Target, a stress-response A/B barrel domain-containing protein: MRRPVPGRAGPGRTLAGHSNEGKTMFRHVVLFTWAQEATEEQKAKIAEELRRLPGVISEIRAYTVGADAGVNPGNHQFAVVADFDDVDDYLVYRDHPAHQAVIAEHIKPVLASRAAAQFEV

Starting binder, a nanobody (VHH): QWQLVESGGGLVQAGGSLRLSCTASGFTGRIPFMGWYRQTAGNEREWVALILSDGSTDYADSVKGRFTISRDNAKNTVYLQMNSLKPEDTAVYYCTAITEISDWTLLKYWGQGTPVTVSS

Here is the predicted structure of the unmutated complex.
Amino acid sequence: MRRPVPGRAGPGRTLAGHSNEGKTMFRHVVLFTWAQEATEEQKAKIAEELRRLPGVISEIRAYTVGADAGVNPGNHQFAVVADFDDVDDYLVYRDHPAHQAVIAEHIKPVLASRAAAQFEV
Amino acid sequence: QWQLVESGGGLVQAGGSLRLSCTASGFTGRIPFMGWYRQTAGNEREWVALILSDGSTDYADSVKGRFTISRDNAKNTVYLQMNSLKPEDTAVYYCTAITEISDWTLLKYWGQGTPVTVSS
Repeated sequence: MRRPVPGRAGPGRTLAGHSNEGKTMFRHVVLFTWAQEATEEQKAKIAEELRRLPGVISEIRAYTVGADAGVNPGNHQFAVVADFDDVDDYLVYRDHPAHQAVIAEHIKPVLASRAAAQFEV
Repeated sequence: QWQLVESGGGLVQAGGSLRLSCTASGFTGRIPFMGWYRQTAGNEREWVALILSDGSTDYADSVKGRFTISRDNAKNTVYLQMNSLKPEDTAVYYCTAITEISDWTLLKYWGQGTPVTVSS
């Protein structure tokens, strides 16, 4: 169901008038650990390509990309936090060709492990 | 308070040209990405073009060869030169800016939109 554009509790789209009062967001968190053979150049390229995605995928509202700070042993090495208006917008991101290209061309070749969680915020 | 102010929209005949501009002000931090989207009534916003602070660009297939995005980093202003306009280009055009704050977070901001009507 498409939400009325000037909204409050309607769908999670940006509307004329920019009303977001009382609106929750959908947060997707993914953590990566890279294969031992991954080079620093490869890791930097992944971060660079991921940071371009908010520029071409309209549904991304906020996007955090960062290497783990190394405070605790056992942490994953890299984090992405992406915020969307709702789960449907996340699904567009999940299946978006630009996102899939970054995964296939840059992430999968050097990925050792992945963990994810999603929740409303 | 931040602002993104678009200008340059209007009515133009098919085959004509328009130049949109958008000035970003009041942002803290860097603006690595600026761009344009467009929206017709009842549809989702469609990405049009992206420009990075280093000058690299990317375009949607539907506008390649007709539209040119450019940027003045000193003025935090992005431009969209739209040539060979078609009725299908009729939309509200939205400027976007993506800021890099002190951590690794990118936040996306939208302008209010500038209407473009291309008459046949």

The site ran from a target helix (R51 to V56) through a short loop (I57 to I60) into a strand (R61 to G66). The binder's CDR3 paired with that strand, backbone to backbone: W104 with target V65, L106 with target Y63, and K108 with target R61. Binder F33, Y37, W47, L50 and I98 met the helix, and E100 formed a salt bridge with target R51. Numbering is sequential along each chain, not an antibody scheme.

All structures and binding outcomes were computed, so experiments might show something different.

## Mutant 1: L50T

In the L50T mutant, predicted recognition of the target was poorer than in the starting design. L50, in CDR2, had rested against target G55; with threonine, the complex could not be modelled reliably. Glycine leaves the helix backbone exposed, and the longer, nonpolar leucine may have covered it better. The starting sequence remained the working design.

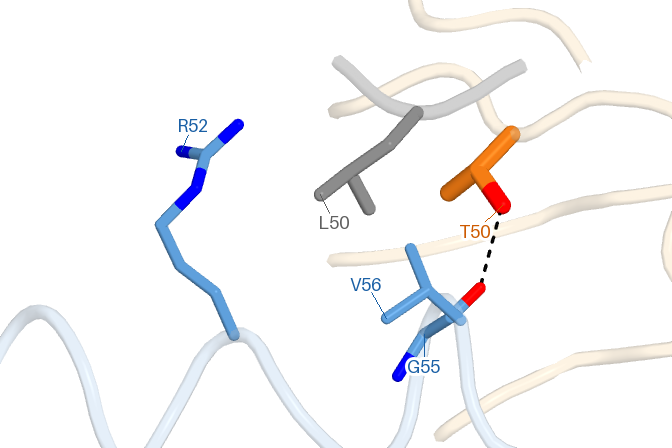
L50T near target R52, G55 and V56, with the old side chain in gray, the new one in orange and target residues in blue. Each close-up shows one of several predicted models, with close polar atoms joined by dashes; the description keeps to bonds found in a majority of the models.

## Mutant 2: W104V

Modelled binding improved after W104V. The CDR3 tryptophan had lain against target T64 and G66 while hydrogen-bonding to the V65 backbone. Valine preserved all of this and also packed against V65. β-branched residues favor extended backbones, so valine plausibly suited the strand pairing better than the bulky indole. W104V entered the working design.

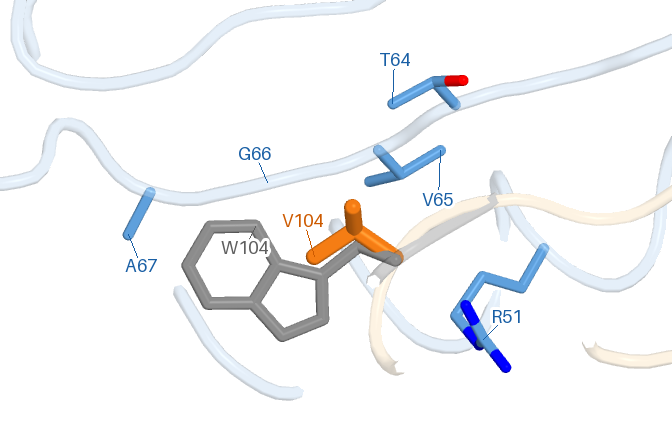
W104V with target R51, T64, V65, G66 and A67.

## Mutant 3: V104I+T105W

With V104I+T105W in the sequence, expected affinity was lower. Binder I104 touched target T64 and hydrogen-bonded to it through the backbone, but lost V65 and G66. Binder W105 traded threonine's hydrogen bond to target T64 for packing across R27, A62, Y63, T64 and V81. The binder moved, and its L106 gained packing on target Y63. The broader contact apparently did not repay the disturbed hydrogen bonding, though neither mutation could be blamed alone. Both were dropped.

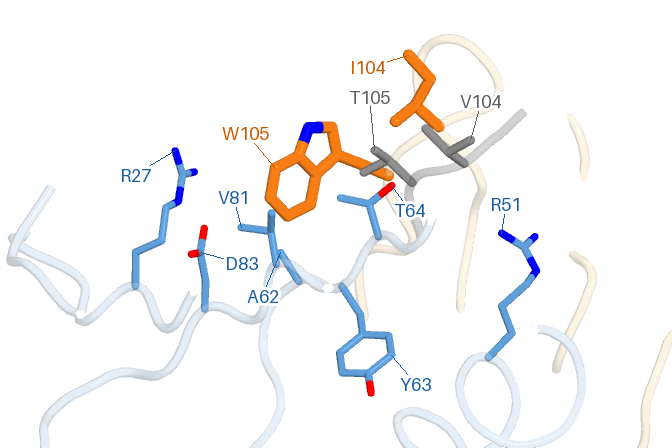
V104I+T105W with target R27, R51, A62, Y63, T64, V81 and D83.

## Mutant 4: L52F+E100F

The L52F+E100F mutant was predicted to recognize the target far more poorly than the working design. Binder L52, in CDR2, had only grazed target R52, while E100, in CDR3, had paired with target R51. No dependable structure emerged for the mutant. Phenylalanine cannot form a salt bridge, but that loss could not be separated from the added bulk at position 52. Neither mutation was kept.

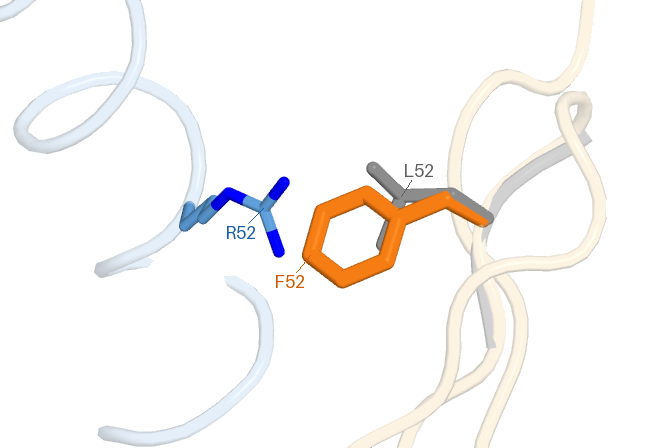
L52F beside target R52, with the mutant laid onto the earlier design's pose.

## Mutant 5: L106W

Computed binding deteriorated sharply after L106W. Binder L106 had sat in the middle of the paired CDR3 strand, its backbone bonded to target Y63 and its side chain against target R51. The tryptophan mutant could not be placed with confidence. The indole was probably too large for the space between strand and helix, and leucine stayed.

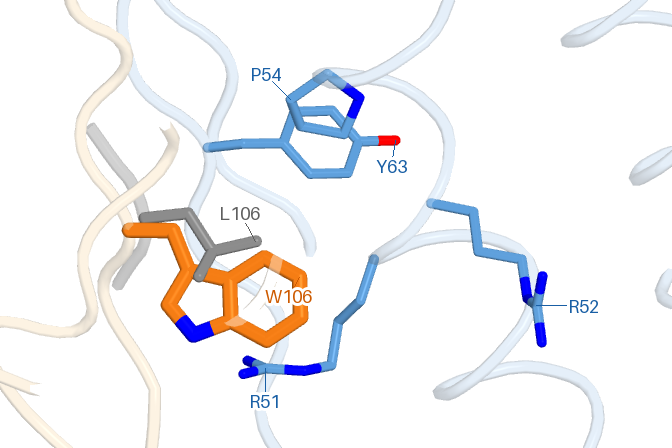
L106W, laid onto the earlier design's pose, with target R51, R52, P54 and Y63.

## Mutant 6: F33L+L107I

Once F33L+L107I was in place, predicted affinity was higher. In CDR1, F33 had leaned on target R52, whereas L33 met target G55. In CDR3, L107 had packed against target A62, whereas I107 only brushed R61 and A62. The binder also changed position. A smaller residue at 33 may have eased the fit on the helix, and isoleucine may have favored the strand conformation, but their shares were unresolved. Both were carried forward.

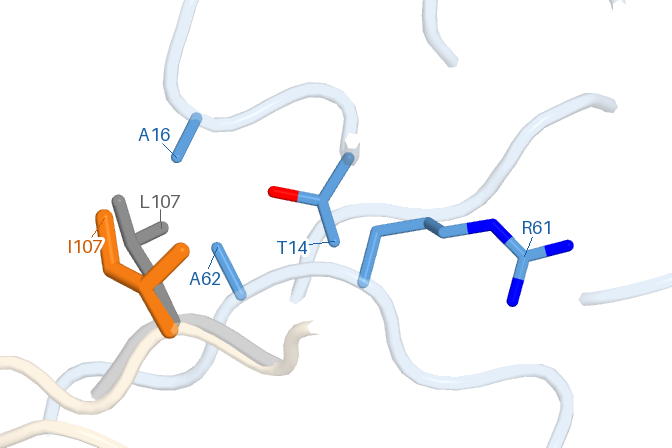
L107I with target T14, A16, R61 and A62, the old binder laid onto the new pose.

## Mutant 7: L52F+I98V

For L52F+I98V, modelled recognition was far poorer than for the working design. Both binder positions kept their partners: F52 lay against target R52, and V98, in CDR3, against target P54. Framework W47, however, lost its hydrogen bond to the target G55 backbone. The changes in size may have unsettled the fit around the helix, and the pair was discarded.

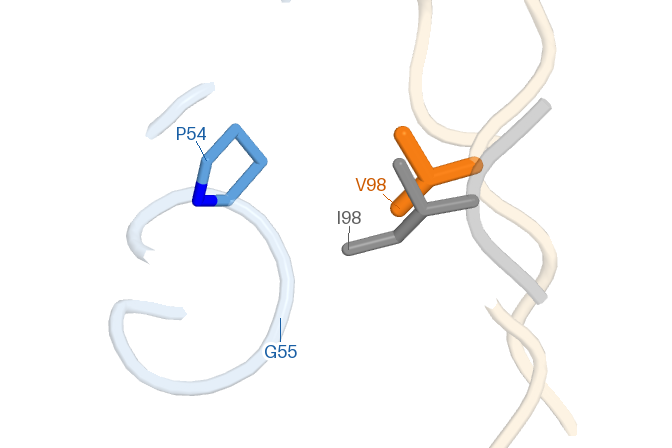
I98V with target P54 and G55.

## Mutant 8: S102T

Predicted binding remained comparable after S102T. Neither serine nor threonine at this CDR3 position made lasting contact with the target, so the extra methyl group presumably had nothing to engage. The working design kept S102.

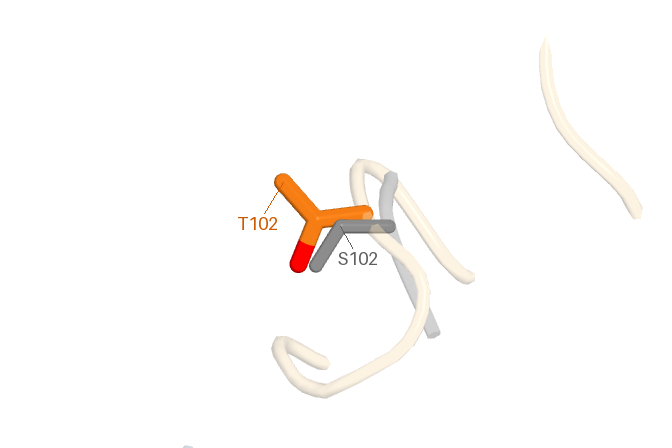
S102T, with no target residue close enough to be drawn.

## Mutant 9: L52F

With L52F alone, computed affinity was far lower. Phenylalanine contacted target R52 as leucine had, but the binder shifted, and framework Y37 and W47 lost their hydrogen bonds to the backbones of target S58 and G55, respectively. In this background the rigid ring seemed to fit only at the framework's expense. It could therefore have accounted for mutant 7's decline without help from I98V. Leucine was retained.

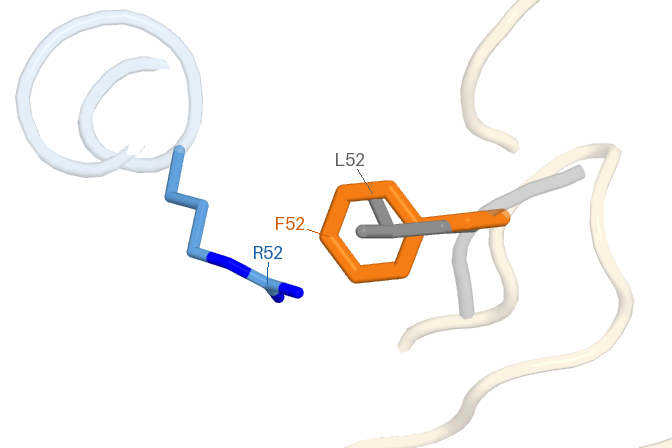
L52F next to target R52.

## Mutant 10: G29N+P32Y

In the G29N+P32Y mutant, predicted recognition improved over the working design. Neither CDR1 position had steadily touched the target. N29 still did not, but Y32 packed against target R51. The binder resettled, with K108 gaining a hydrogen bond to the target I60 backbone and framework W110 reaching target P6. Aromatic rings pack well against arginine, making Y32 an attractive explanation, although replacing a glycine and a proline could also have reshaped the loop. Both mutations were adopted, their separate effects unknown.

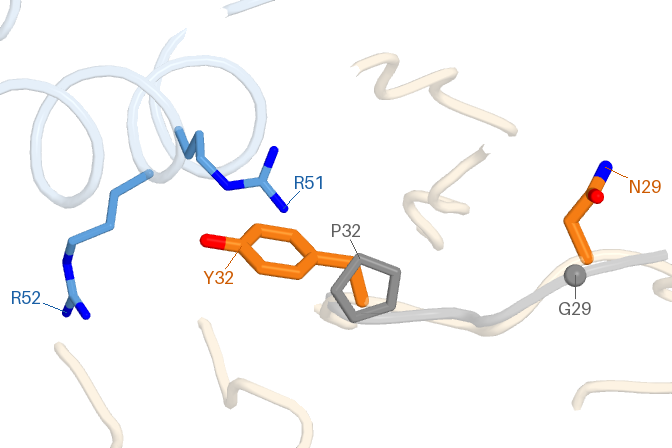
G29N+P32Y with target R51 and R52.

## Mutant 11: I98P

Modelled binding deteriorated greatly after I98P. Proline still touched target P54, but the binder moved. Its Y37, V104 and K108 gained packing on target G55, V65 and S58, respectively. Meanwhile binder D103 lost its backbone hydrogen bond to target R51, K108 its packing on target P54, and W110 its contact with target P6. Proline restricts the backbone and lacks an amide hydrogen, so it may have distorted the base of CDR3. It was not kept.

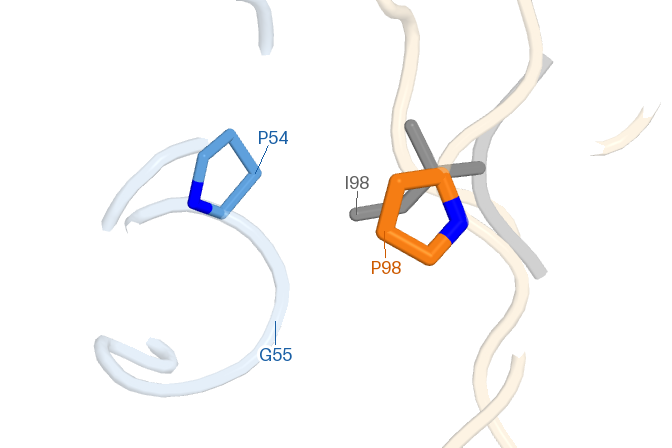
I98P with target P54 and G55.

## Mutant 12: L52F

With L52F added to the current working design, expected affinity was higher. Phenylalanine again took over leucine's contact with target R52. As the binder shifted, Y37 gained packing on target G55, while L33 lost its contact with G55, W47 its hydrogen bond there, and W110 its contact with target P6.

These contacts did not readily explain the gain. However, only G29N+P32Y distinguished this sequence from mutant 9, so the altered CDR1 presumably allowed a placement that suited the ring. Loss of the W47 bond, seen in both cases, was not enough to explain the earlier decline. L52F joined the working design.

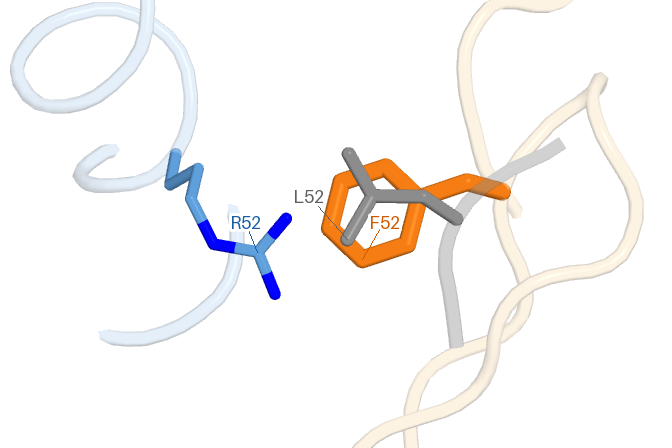
L52F alongside target R52.

## Mutant 13: I98V

In the I98V mutant, computed recognition was about equal to that of the working design. The shorter valine scarcely reached target P54, where isoleucine had packed, while binder L33 gained contact with target G55 and I107 with target A62. These small changes may have offset one another. I98 stayed.

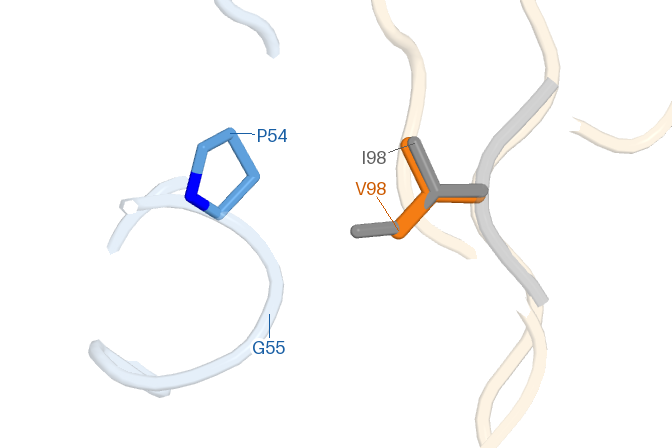
I98V near target P54 and G55.

## Mutant 14: T57I

Binding after T57I was predicted to remain comparable. This CDR2 position had no persistent target contact with either side chain. Binder Y32 gained a hydrogen bond to the target R51 backbone, without evident benefit, and the mutation was left out.

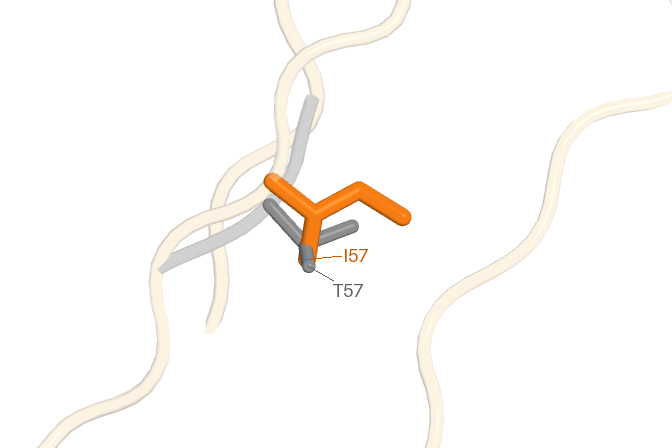
T57I, with no target residue near enough to be drawn.

## Mutant 15: L50T+K108S

Once L50T+K108S was in the sequence, modelled affinity was lower. Binder K108 had packed against target P54 and hydrogen-bonded to the backbones of P54, I57, S58 and I60. Serine kept the strand pairing with target R61 and bonded to the I60 and R61 backbones, but reached none of the rest. Binder T50 kept leucine's contact with target G55 and added a hydrogen bond to its backbone.

Elsewhere, binder L33 and W47 regained their contacts with target G55 as Y37 lost its packing there. Binder S56 gained a hydrogen bond to target R52, while D58 lost its salt bridge to it. Lysine's long, positively charged side chain suits the carbonyls exposed at a helix end, so its removal was a plausible cause, though it was never tested alone. Both mutations were dropped.

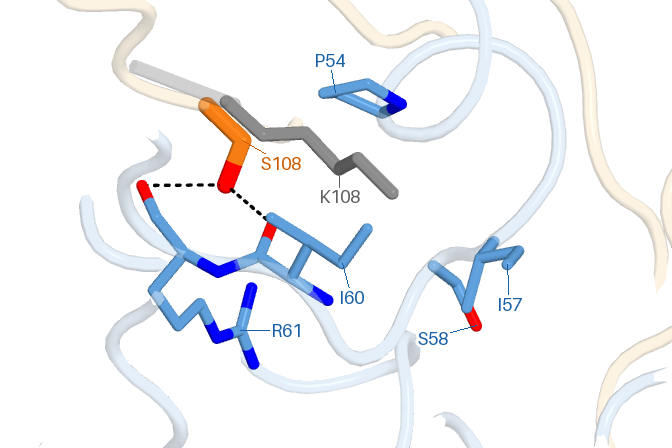
K108S with target P54, I57, S58, I60 and R61.

## Mutant 16: R30P+I107R

Predicted recognition by the R30P+I107R mutant roughly matched the working design. CDR1 position 30 had no stable target contact before or after, and R107, like isoleucine, only skimmed target R61 and A62. Binder V104 gained packing on target V65 and G66, while D103 lost its backbone hydrogen bond to target R51. Both mutated side chains seemed peripheral, and neither mutation was adopted.

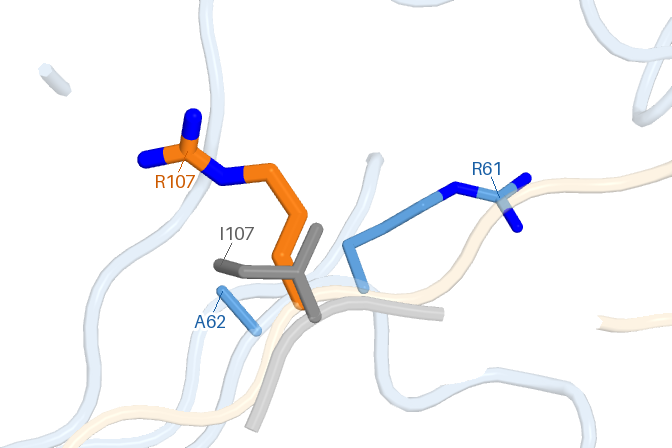
I107R with target R61 and A62.

## The final design

The best design was mutant 12, which carried G29N+P32Y+F33L+L52F+W104V+L107I relative to the start. It was predicted to bind far better than the starting nanobody, and its interface was modelled with confidence.

Final sequence: QWQLVESGGGLVQAGGSLRLSCTASGFTNRIYLMGWYRQTAGNEREWVALIFSDGSTDYADSVKGRFTISRDNAKNTVYLQMNSLKPEDTAVYYCTAITEISDVTLIKYWGQGTPVTVSS

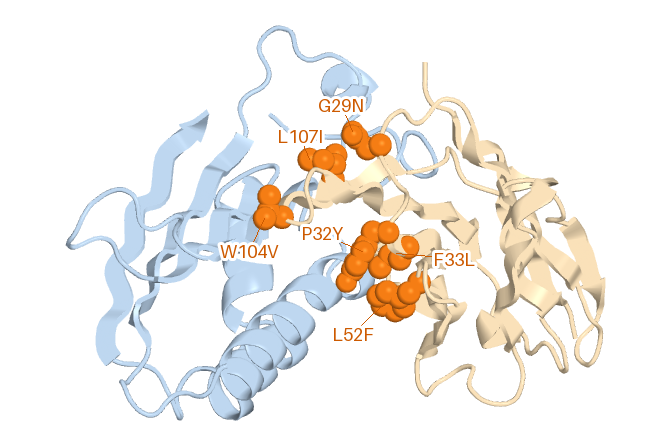
The whole final complex, with the target in pale blue, the binder in pale orange and the side chains that differ from the start as orange spheres.

## What the predictions favored

Along the target strand, the predictions favored an extended CDR3 whose positions 104, 106 and 108 paired with target V65, Y63 and R61. The preferred side chains were a compact valine at 104, a threonine at 105 hydrogen-bonding to target T64, a leucine at 106, and a lysine at 108 long enough to reach the backbone at the helix end.

On the helix, the best design surrounded each arginine with an aromatic ring and an acid: binder Y32 and E100 at target R51, and binder F52 and D58 at target R52. Aliphatic I98 and L50 covered target P54 and G55, while framework aromatics Y37, W47 and W110 lay over target G55, V56 and S58. Several of these preferences rested on contacts or paired mutations alone.

The predictions argued against tryptophan at binder position 106 and proline at 98, and, in the starting background, threonine at 50. Pairs that removed the polar side chains of E100, T105 or K108 also fared worse. Substitutions at the outlying positions 30, 57 and 102 brought no evident gain. Phenylalanine at 52 helped only once G29N+P32Y was present, so a bulky residue there had to be judged together with the neighboring CDR1.